# Mutating a minibinder against a bacterial cupin

The target was the bacterial Cupin 2 conserved barrel domain-containing protein.

Target sequence: MKKTGRNALTLARGNDLTVVLMALKDQAMLHEHTAPGPITVTVLSGHVEFSTATESEPLRLRIGDAAVCAAHLPHWVKALEDSAFLLMIGGRAE

Starting binder: MSEEEKEFLRKLKKIFIKMFKKAVKKMPNPKKRKIGESMIKILEKIEDDNAEAIGGAMHAIMNFLVAEMKEQGKDVKKFRFDLNQ

The two are predicted to dock like this:
């Protein structure tokens, strides 16, 4: 795990899709972000809370779970244990 | 594109299709389910080394999912699919 407890590796980058592998140490956070298009979070290992500005409670995601989130919605992720997930970001509206 | 990148893209495509099939199956509108099934078939037929086409199809599918979610009053939704364990 990197010094901040967060590591991001861009696995694919195109005009319509960016794929990032995220690793978070226990209790580390991916701080508030927005995206220009829809996003998906697919958990590969561990357990995370996925929060947005419009929902009162976070979604709890573990292996076998994914979240889909609208474009431009502020969101953040907190690891409840050492975790890895795929973040897929749509680049533009259709 | 390297062989490692092609293998990664193939795995990503499989994971995404599993997730999307679950999301489509839970859609209440049968016309939208049929549209989603057709989008899955299109994505399945794209060559695994055509990153641009795969990316475009996945982006279109994500927009379709979000549009359906918004019709149900939601900007975010959790899906469970059988990737694990």
């Amino acid at each position: 795990m990197k010094k901040t407890g967060r590591n991001a590796l861009t696995l694919a980058r195109g005009n319509d899709l960016t794929v990032v592998l995220m690793a978070l140490k226990d209790q580390a956070m991916l701080h508030e972000h927005t995206a220009p298009g829809p996003i998906t979070v697919t958990v590969l290992s561990g357990h995370v809370e996925f929060s947005t500005a419009t929902e009162s409670e976070p979604l709890r995601l573990r292996i076998g779970d994914a979240a889909v989130c609208a474009a431009h919605l502020p969101h953040w992720v907190k690891a409840l244990e050492d975790s890895a997930f795929l973040l897929m970001i749509g680049g533009r509206a259709e | 594109m390297s062989e490692e990148e092609k293998e990664f893209l193939r795995k990503l495509k499989k994971i995404f299709i599993k997730m999307f099939k679950k999301a489509v199956k839970k859609m209440p509108n049968p016309k939208k389910r049929k549209i989603g099934e057709s989008m899955i078939k299109i994505l399945e037929k794209i060559e695994d080394d055509n990153a641009e086409a795969i990316g475009g199809a996945m982006h279109a599918i994500m927009n379709f999912l979000v549009a359906e979610m918004k019709e149900q009053g939601k900007d975010v939704k959790k899906f469970r699919f059988d990737l694990n364990q």

All structures and outcomes below were predicted computationally, not measured at the bench.

## Step 1: H59R

Binder H59, in helix 3, hydrogen-bonded to the side chain and backbone of target D16 and touched P38 and G90. With arginine, predicted binding was weaker, and the starting design remained the incumbent. R59 formed a salt bridge with target D16 but left P38, suggesting that charge pairing could not replace the ring's fit.

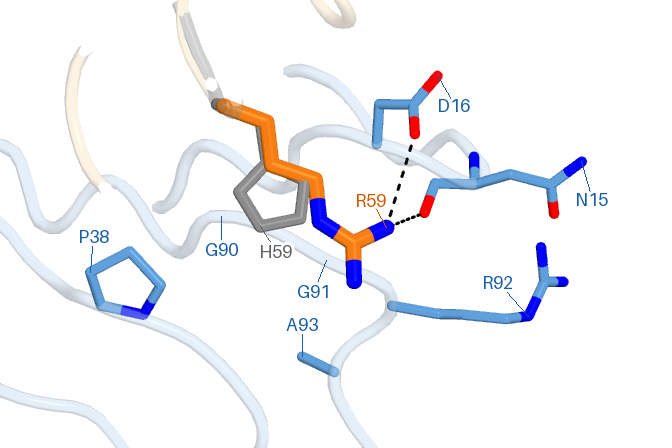
H59R, with the old side chain gray, the new one orange, and target residues including N15, D16, P38 and G90 blue. These views use one predicted model apiece and draw its polar contacts as dashes; the text counts only contacts that most of the models share.

## Step 2: M62I

Binder M62, in helix 3, rested against target P38 and T40. Isoleucine was predicted to be strongly deleterious. It kept both contacts, although binder H59 lost its bond to the target D16 side chain. A β-branched residue may fit here less well than flexible methionine.

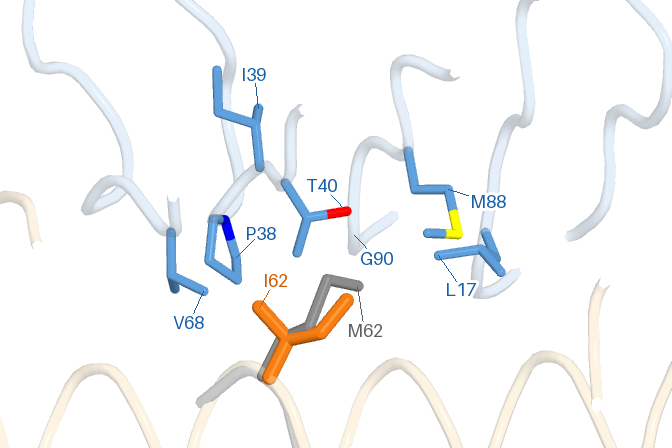
M62I beside target P38, I39, T40 and M88.

## Step 3: K77E/R80K/L83F

In the binder's strand, K77 paired its backbone with target V68, while R80 and loop residue L83 only grazed the area around target G64. Computed binding went down. The pairing survived, K80 formed a salt bridge with target D65, and F83 reached target L44, so the contacts did not explain the decline.

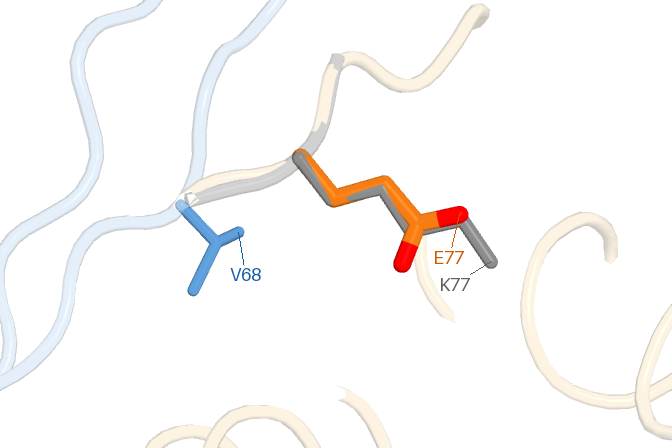
K77E next to target V68.

## Step 4: H59G/D75Y/K77M

Binder H59 engaged target D16, P38 and G90, while binder D75 and K77 made backbone bonds to target A70 and V68, respectively. The mutations were expected to reduce affinity. The bonds at 75 and 77 persisted, but G59 made almost no contact. Losing histidine for a residue that favors helices poorly was a plausible cause, though not an isolated one.

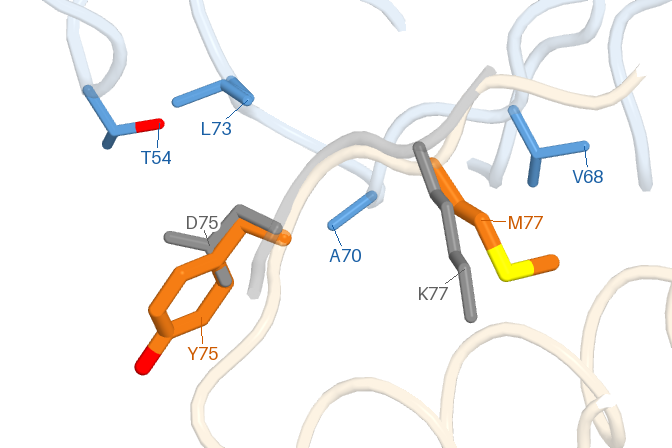
D75Y and K77M near target T54, V68, A70 and L73.

## Step 5: F79V

Binder strand residue F79 paired its backbone with target A66 and leaned on V68. Predicted binding was stronger with valine, and this variant became the incumbent. V79 kept only the backbone bond, while binder M62 gained target I39, M88 and I89. Valine suits β-strands, and its smaller size may have let helix 3 settle closer.

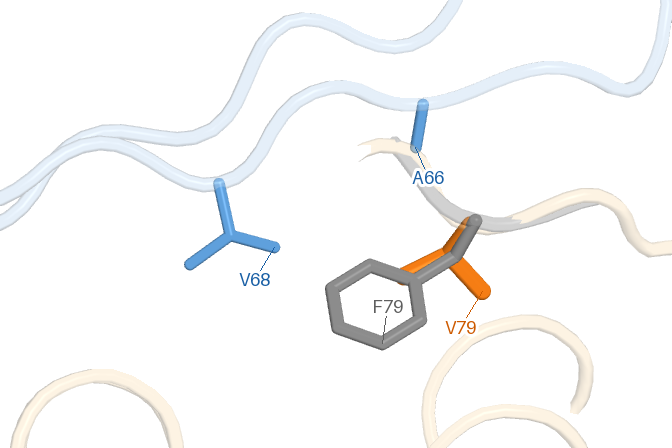
F79V alongside target A66 and V68.

## Step 6: H59Y/M62E/K78I

Binder H59 bonded to the target D16 backbone, M62 lay in the largely nonpolar patch around target I39 and M88, and K78 formed a salt bridge with target D65. The combination was predicted to be deleterious. The binder shifted, E62 hydrogen-bonded to target T40 and T42, and Y59 reached target M88. I78 lost the salt bridge. Introducing charge at the nonpolar patch may have prompted the rearrangement.

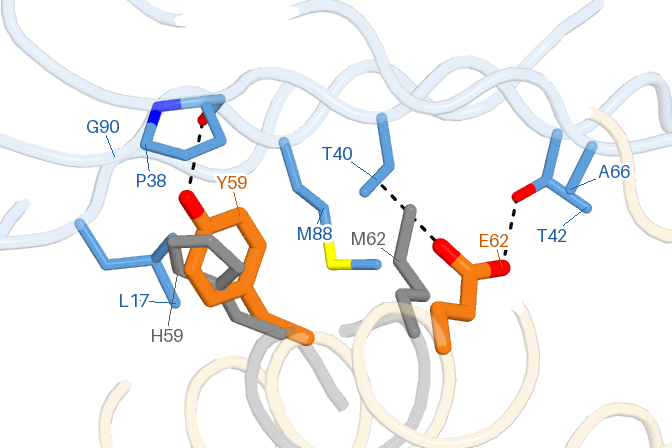
H59Y and M62E near target P38, T40, T42 and M88, with the old binder overlaid on the new pose.

## Step 7: I15F

Binder I15, in helix 1, only brushed target T42, L44 and L86. Computed binding went down sharply with phenylalanine. The ring gained no substantial contact, and binder M62 lost target M88 and I89. The extra bulk probably disturbed the seating of the helices.

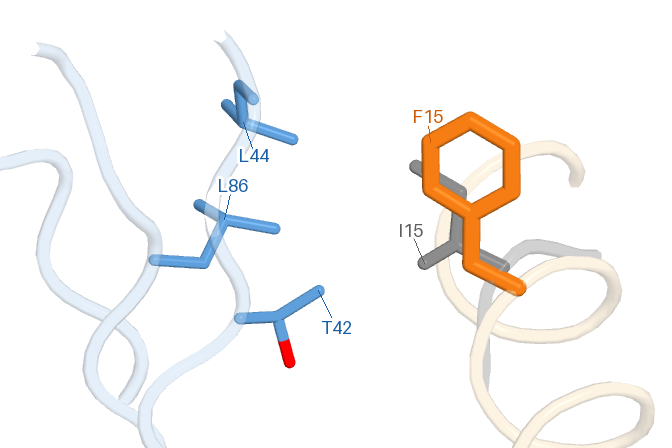
I15F facing target T42, L44 and L86.

## Step 8: V76W

Binder V76, at the start of the strand, nestled among target F50, T52 and E55. Tryptophan was expected to reduce affinity greatly. W76 lay against target V68 instead, the binder moved, and its L12 and F16 lost target M88. The valine's niche was probably too small for an indole ring.

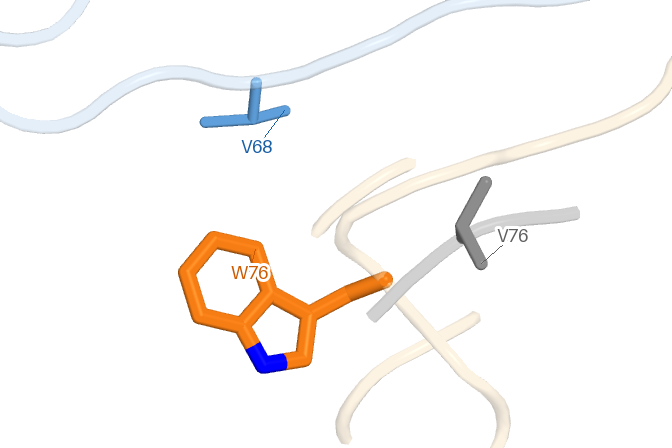
V76W by target V68, with the old binder overlaid on the new pose.

## Step 9: M58I/K77M/L83I

Binder M58, in helix 3, touched target L17, K77 paired with target V68, and L83 contacted target L44 and I63. The set was predicted to be beneficial and was carried forward. I58 kept its partner, M77 added side-chain contact with target V68, and I83 sat against target I63 and G64. Binder D75 also gained target T54 and L73. A snugger fit around the strand may have helped, but no single mutation could be credited.

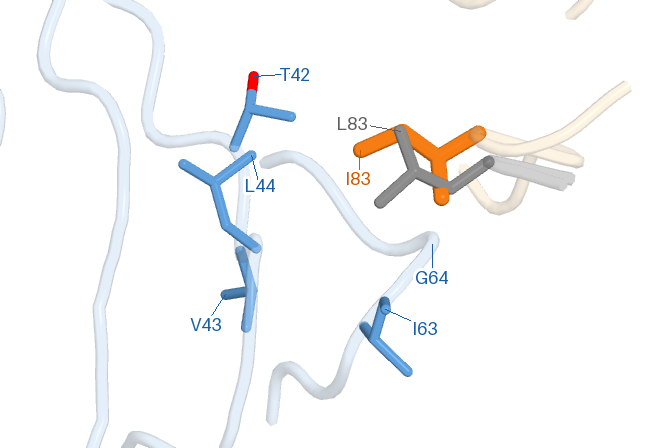
L83I near target L44, I63 and G64.

## Step 10: L65M/V66R/F81H

In binder helix 3, L65 and V66 touched target V68 and A70, respectively; strand residue F81 lay against target T42 and G64. Predicted binding was far weaker. The variant could not be placed reliably, leaving no contacts to interpret. A long, charged arginine may have been unsuitable opposite target A70.

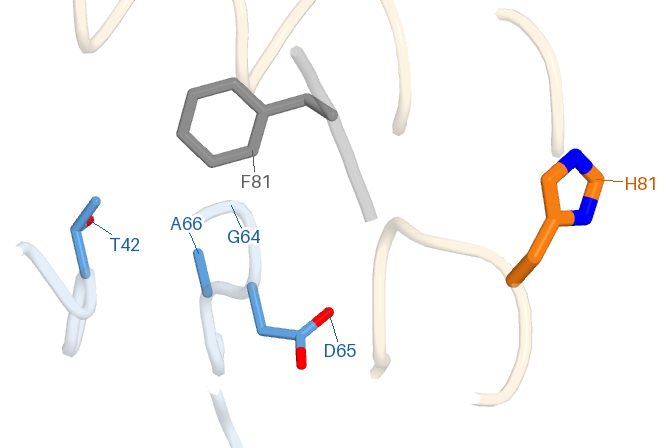
F81H near target T42, G64 and D65, with the variant overlaid on the earlier design's pose.

## Step 11: L12V/H59Y/K78M

Binder L12, in helix 1, contacted target V19 and M88, H59 bonded to target D16, and K78 paired with target D65. The mutations were predicted to be neutral, so the incumbent stayed. V12 added target L86 and Y59 added target G91, while the polar bonds at 59 and 78 disappeared. New packing may have offset those losses.

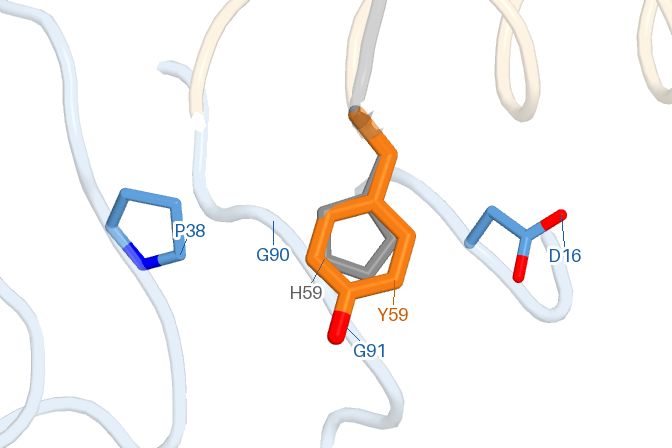
H59Y among target D16, P38, G90 and G91.

## Step 12: H59F/M69L/K78R

Binder H59 bonded to target D16, M69 in helix 3 touched target V68 and C69, and K78 spanned target L59, L61 and D65. Computed binding went down. R78 kept the salt bridge, but F59 lacked the hydrogen bond, L69 scarcely reached the target, and binder V76 lost target F50 and E55. Loosening near the start of the strand possibly contributed.

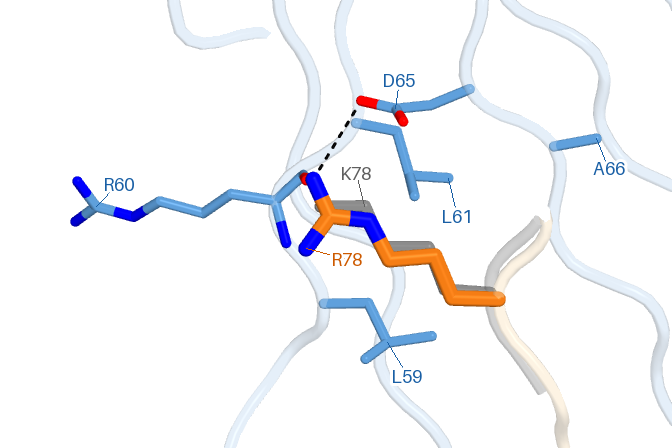
K78R beside target L59, R60, L61 and D65.

## Step 13: F81N

Binder F81 touched target T42 and made a backbone bond with G64. Predicted binding was essentially unchanged with asparagine, which was not adopted. N81 hydrogen-bonded to target I63 and D65, as did binder N84. Polar bonds apparently could stand in for the aromatic ring here.

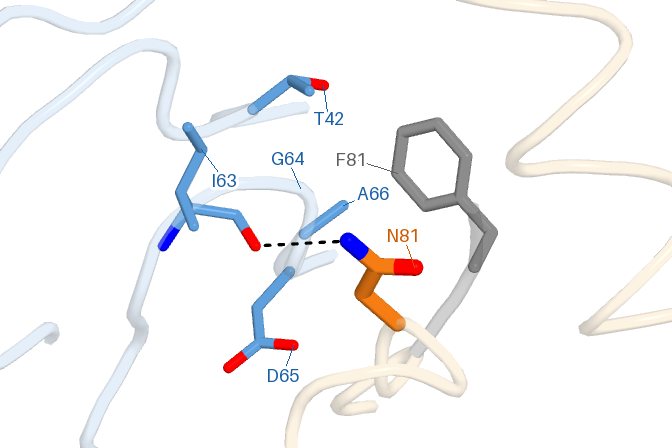
F81N near target T42, I63, G64 and D65.

## Step 14: L12I/V66I/F81M

Binder L12 touched target V19 and M88, V66 met target A70, and F81 met target T42 and G64. These conservative mutations were predicted to be strongly deleterious. I12 kept its partners, I66 added target P38, and M81 left target T42. Binder H59 and D75 lost hydrogen bonds, hinting at a disturbed fit, though the contacts hardly explained so large a drop.

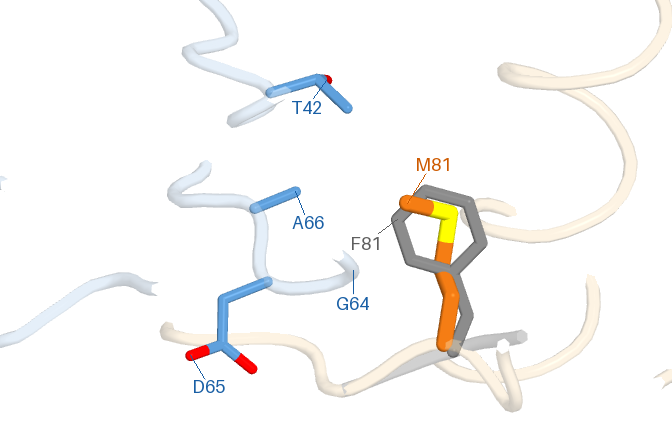
F81M beside target T42, G64, D65 and A66.

## Step 15: H59Q/V66R/V76I

Binder H59 engaged target D16, V66 touched target A70, and V76 sat among target F50, E55 and C69. Computed binding fell steeply. No dependable arrangement of the complex emerged. V66R was shared with step 10, making it a suspect, although it was never tested alone.

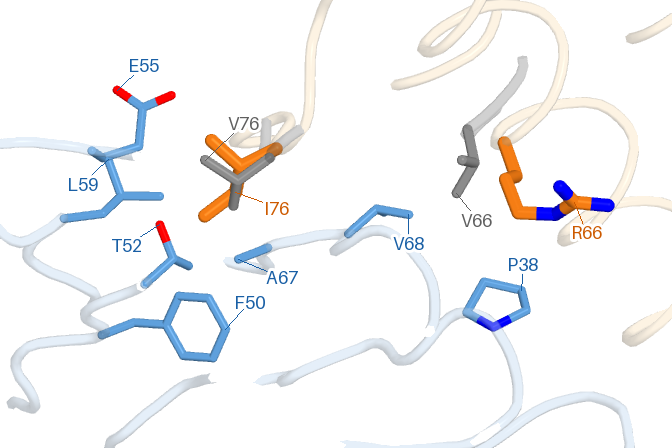
V76I and V66R with target P38, F50, T52, E55 and V68.

## Step 16: F8Y/G55A/N63D

Binder F8, in helix 1, lay against target L11. In helix 3, G55 skimmed target D16 and L17, and N63 skimmed target P38. The mutations were expected to enhance affinity, and the variant became the incumbent. A55 now contacted target L17, while Y8 and D63 gained no partners. Binder E5 reached target A12 and R13, and binder L12 traded target V19 and M88 for L86. Alanine may have filled a gap and steadied the helix, but its share was not isolated.

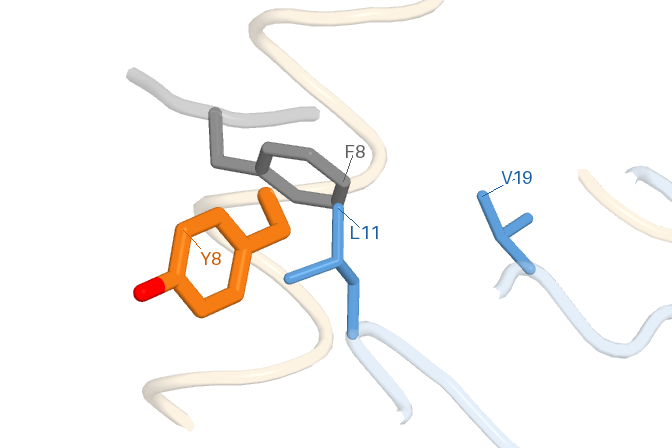
F8Y next to target L11 and V19.

## Step 17: A55G/H59R/M62F

Binder A55 touched target L17, H59 contacted target D16, P38 and G90, and M62 covered target P38, I39, T40, M88 and I89. Predicted binding was much weaker. G55 nearly lost contact, R59 left target P38, and F62 exchanged target P38, I39 and I89 for V68. As in steps 1 and 2, the original shapes at 59 and 62 seemed to fit better.

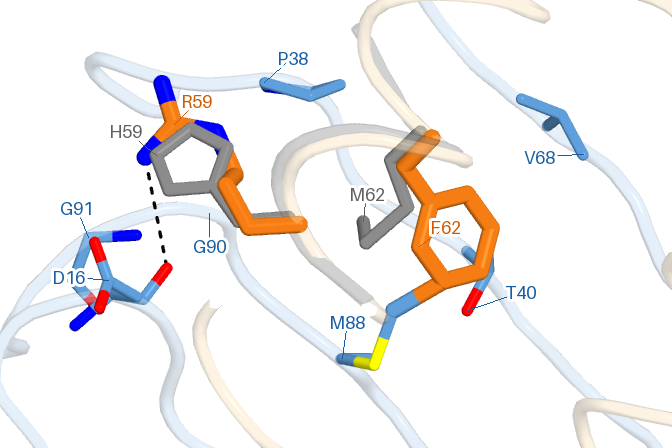
M62F and H59R near target D16, P38, T40, V68 and M88.

## The resulting design

The best design came from step 16 and carried F8Y/G55A/M58I/N63D/K77M/F79V/L83I. Its predicted binding was far stronger than that of the starting binder, and its interface was modelled with confidence.

Final binder: MSEEEKEYLRKLKKIFIKMFKKAVKKMPNPKKRKIGESMIKILEKIEDDNAEAIAGAIHAIMDFLVAEMKEQGKDVMKVRFDINQ

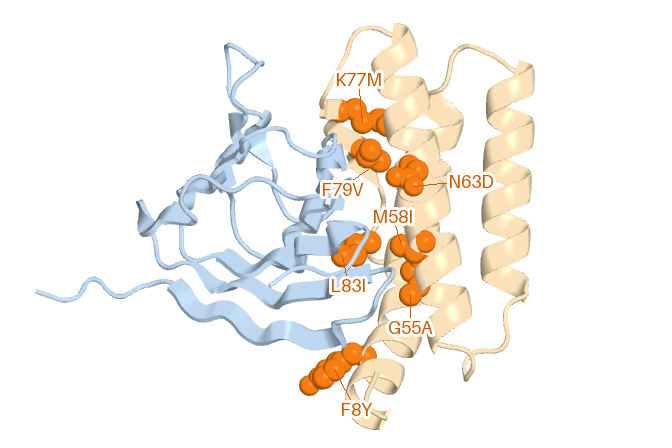
The final complex, with the target pale blue, the binder pale orange, and side chains that differ from the start as orange spheres.

## What the target wants from a binder

The predictions favored a binder strand and adjoining loop whose backbone, at 75, 77, 79 and 81, paired with target A70, V68, A66 and G64. Compact valines were preferred over the aromatics tested at binder 76 and 79. Binder K78 offered both nonpolar contact and a salt bridge to target D65, though methionine was tolerated in one combination. Position 81 accepted phenylalanine or asparagine.

On the helices, the predictions favored flexible, nonpolar M62 against target P38, T40 and M88, and H59 beside target D16, with tyrosine tolerated in one combination. Binder A55 and I58 covered target L17, though each arrived with other mutations. Binder L65, V66 and M69 supplied nonpolar contact around target V68 and A70, while L12, F16 and F20 covered target L86 and M88.

The predictions argued against added bulk at binder 15 or 76, isoleucine at 62 and arginine at 59. From combined mutations only, they also disfavored glutamate or phenylalanine at 62 and arginine at 66. A new salt bridge did not by itself ensure stronger predicted binding.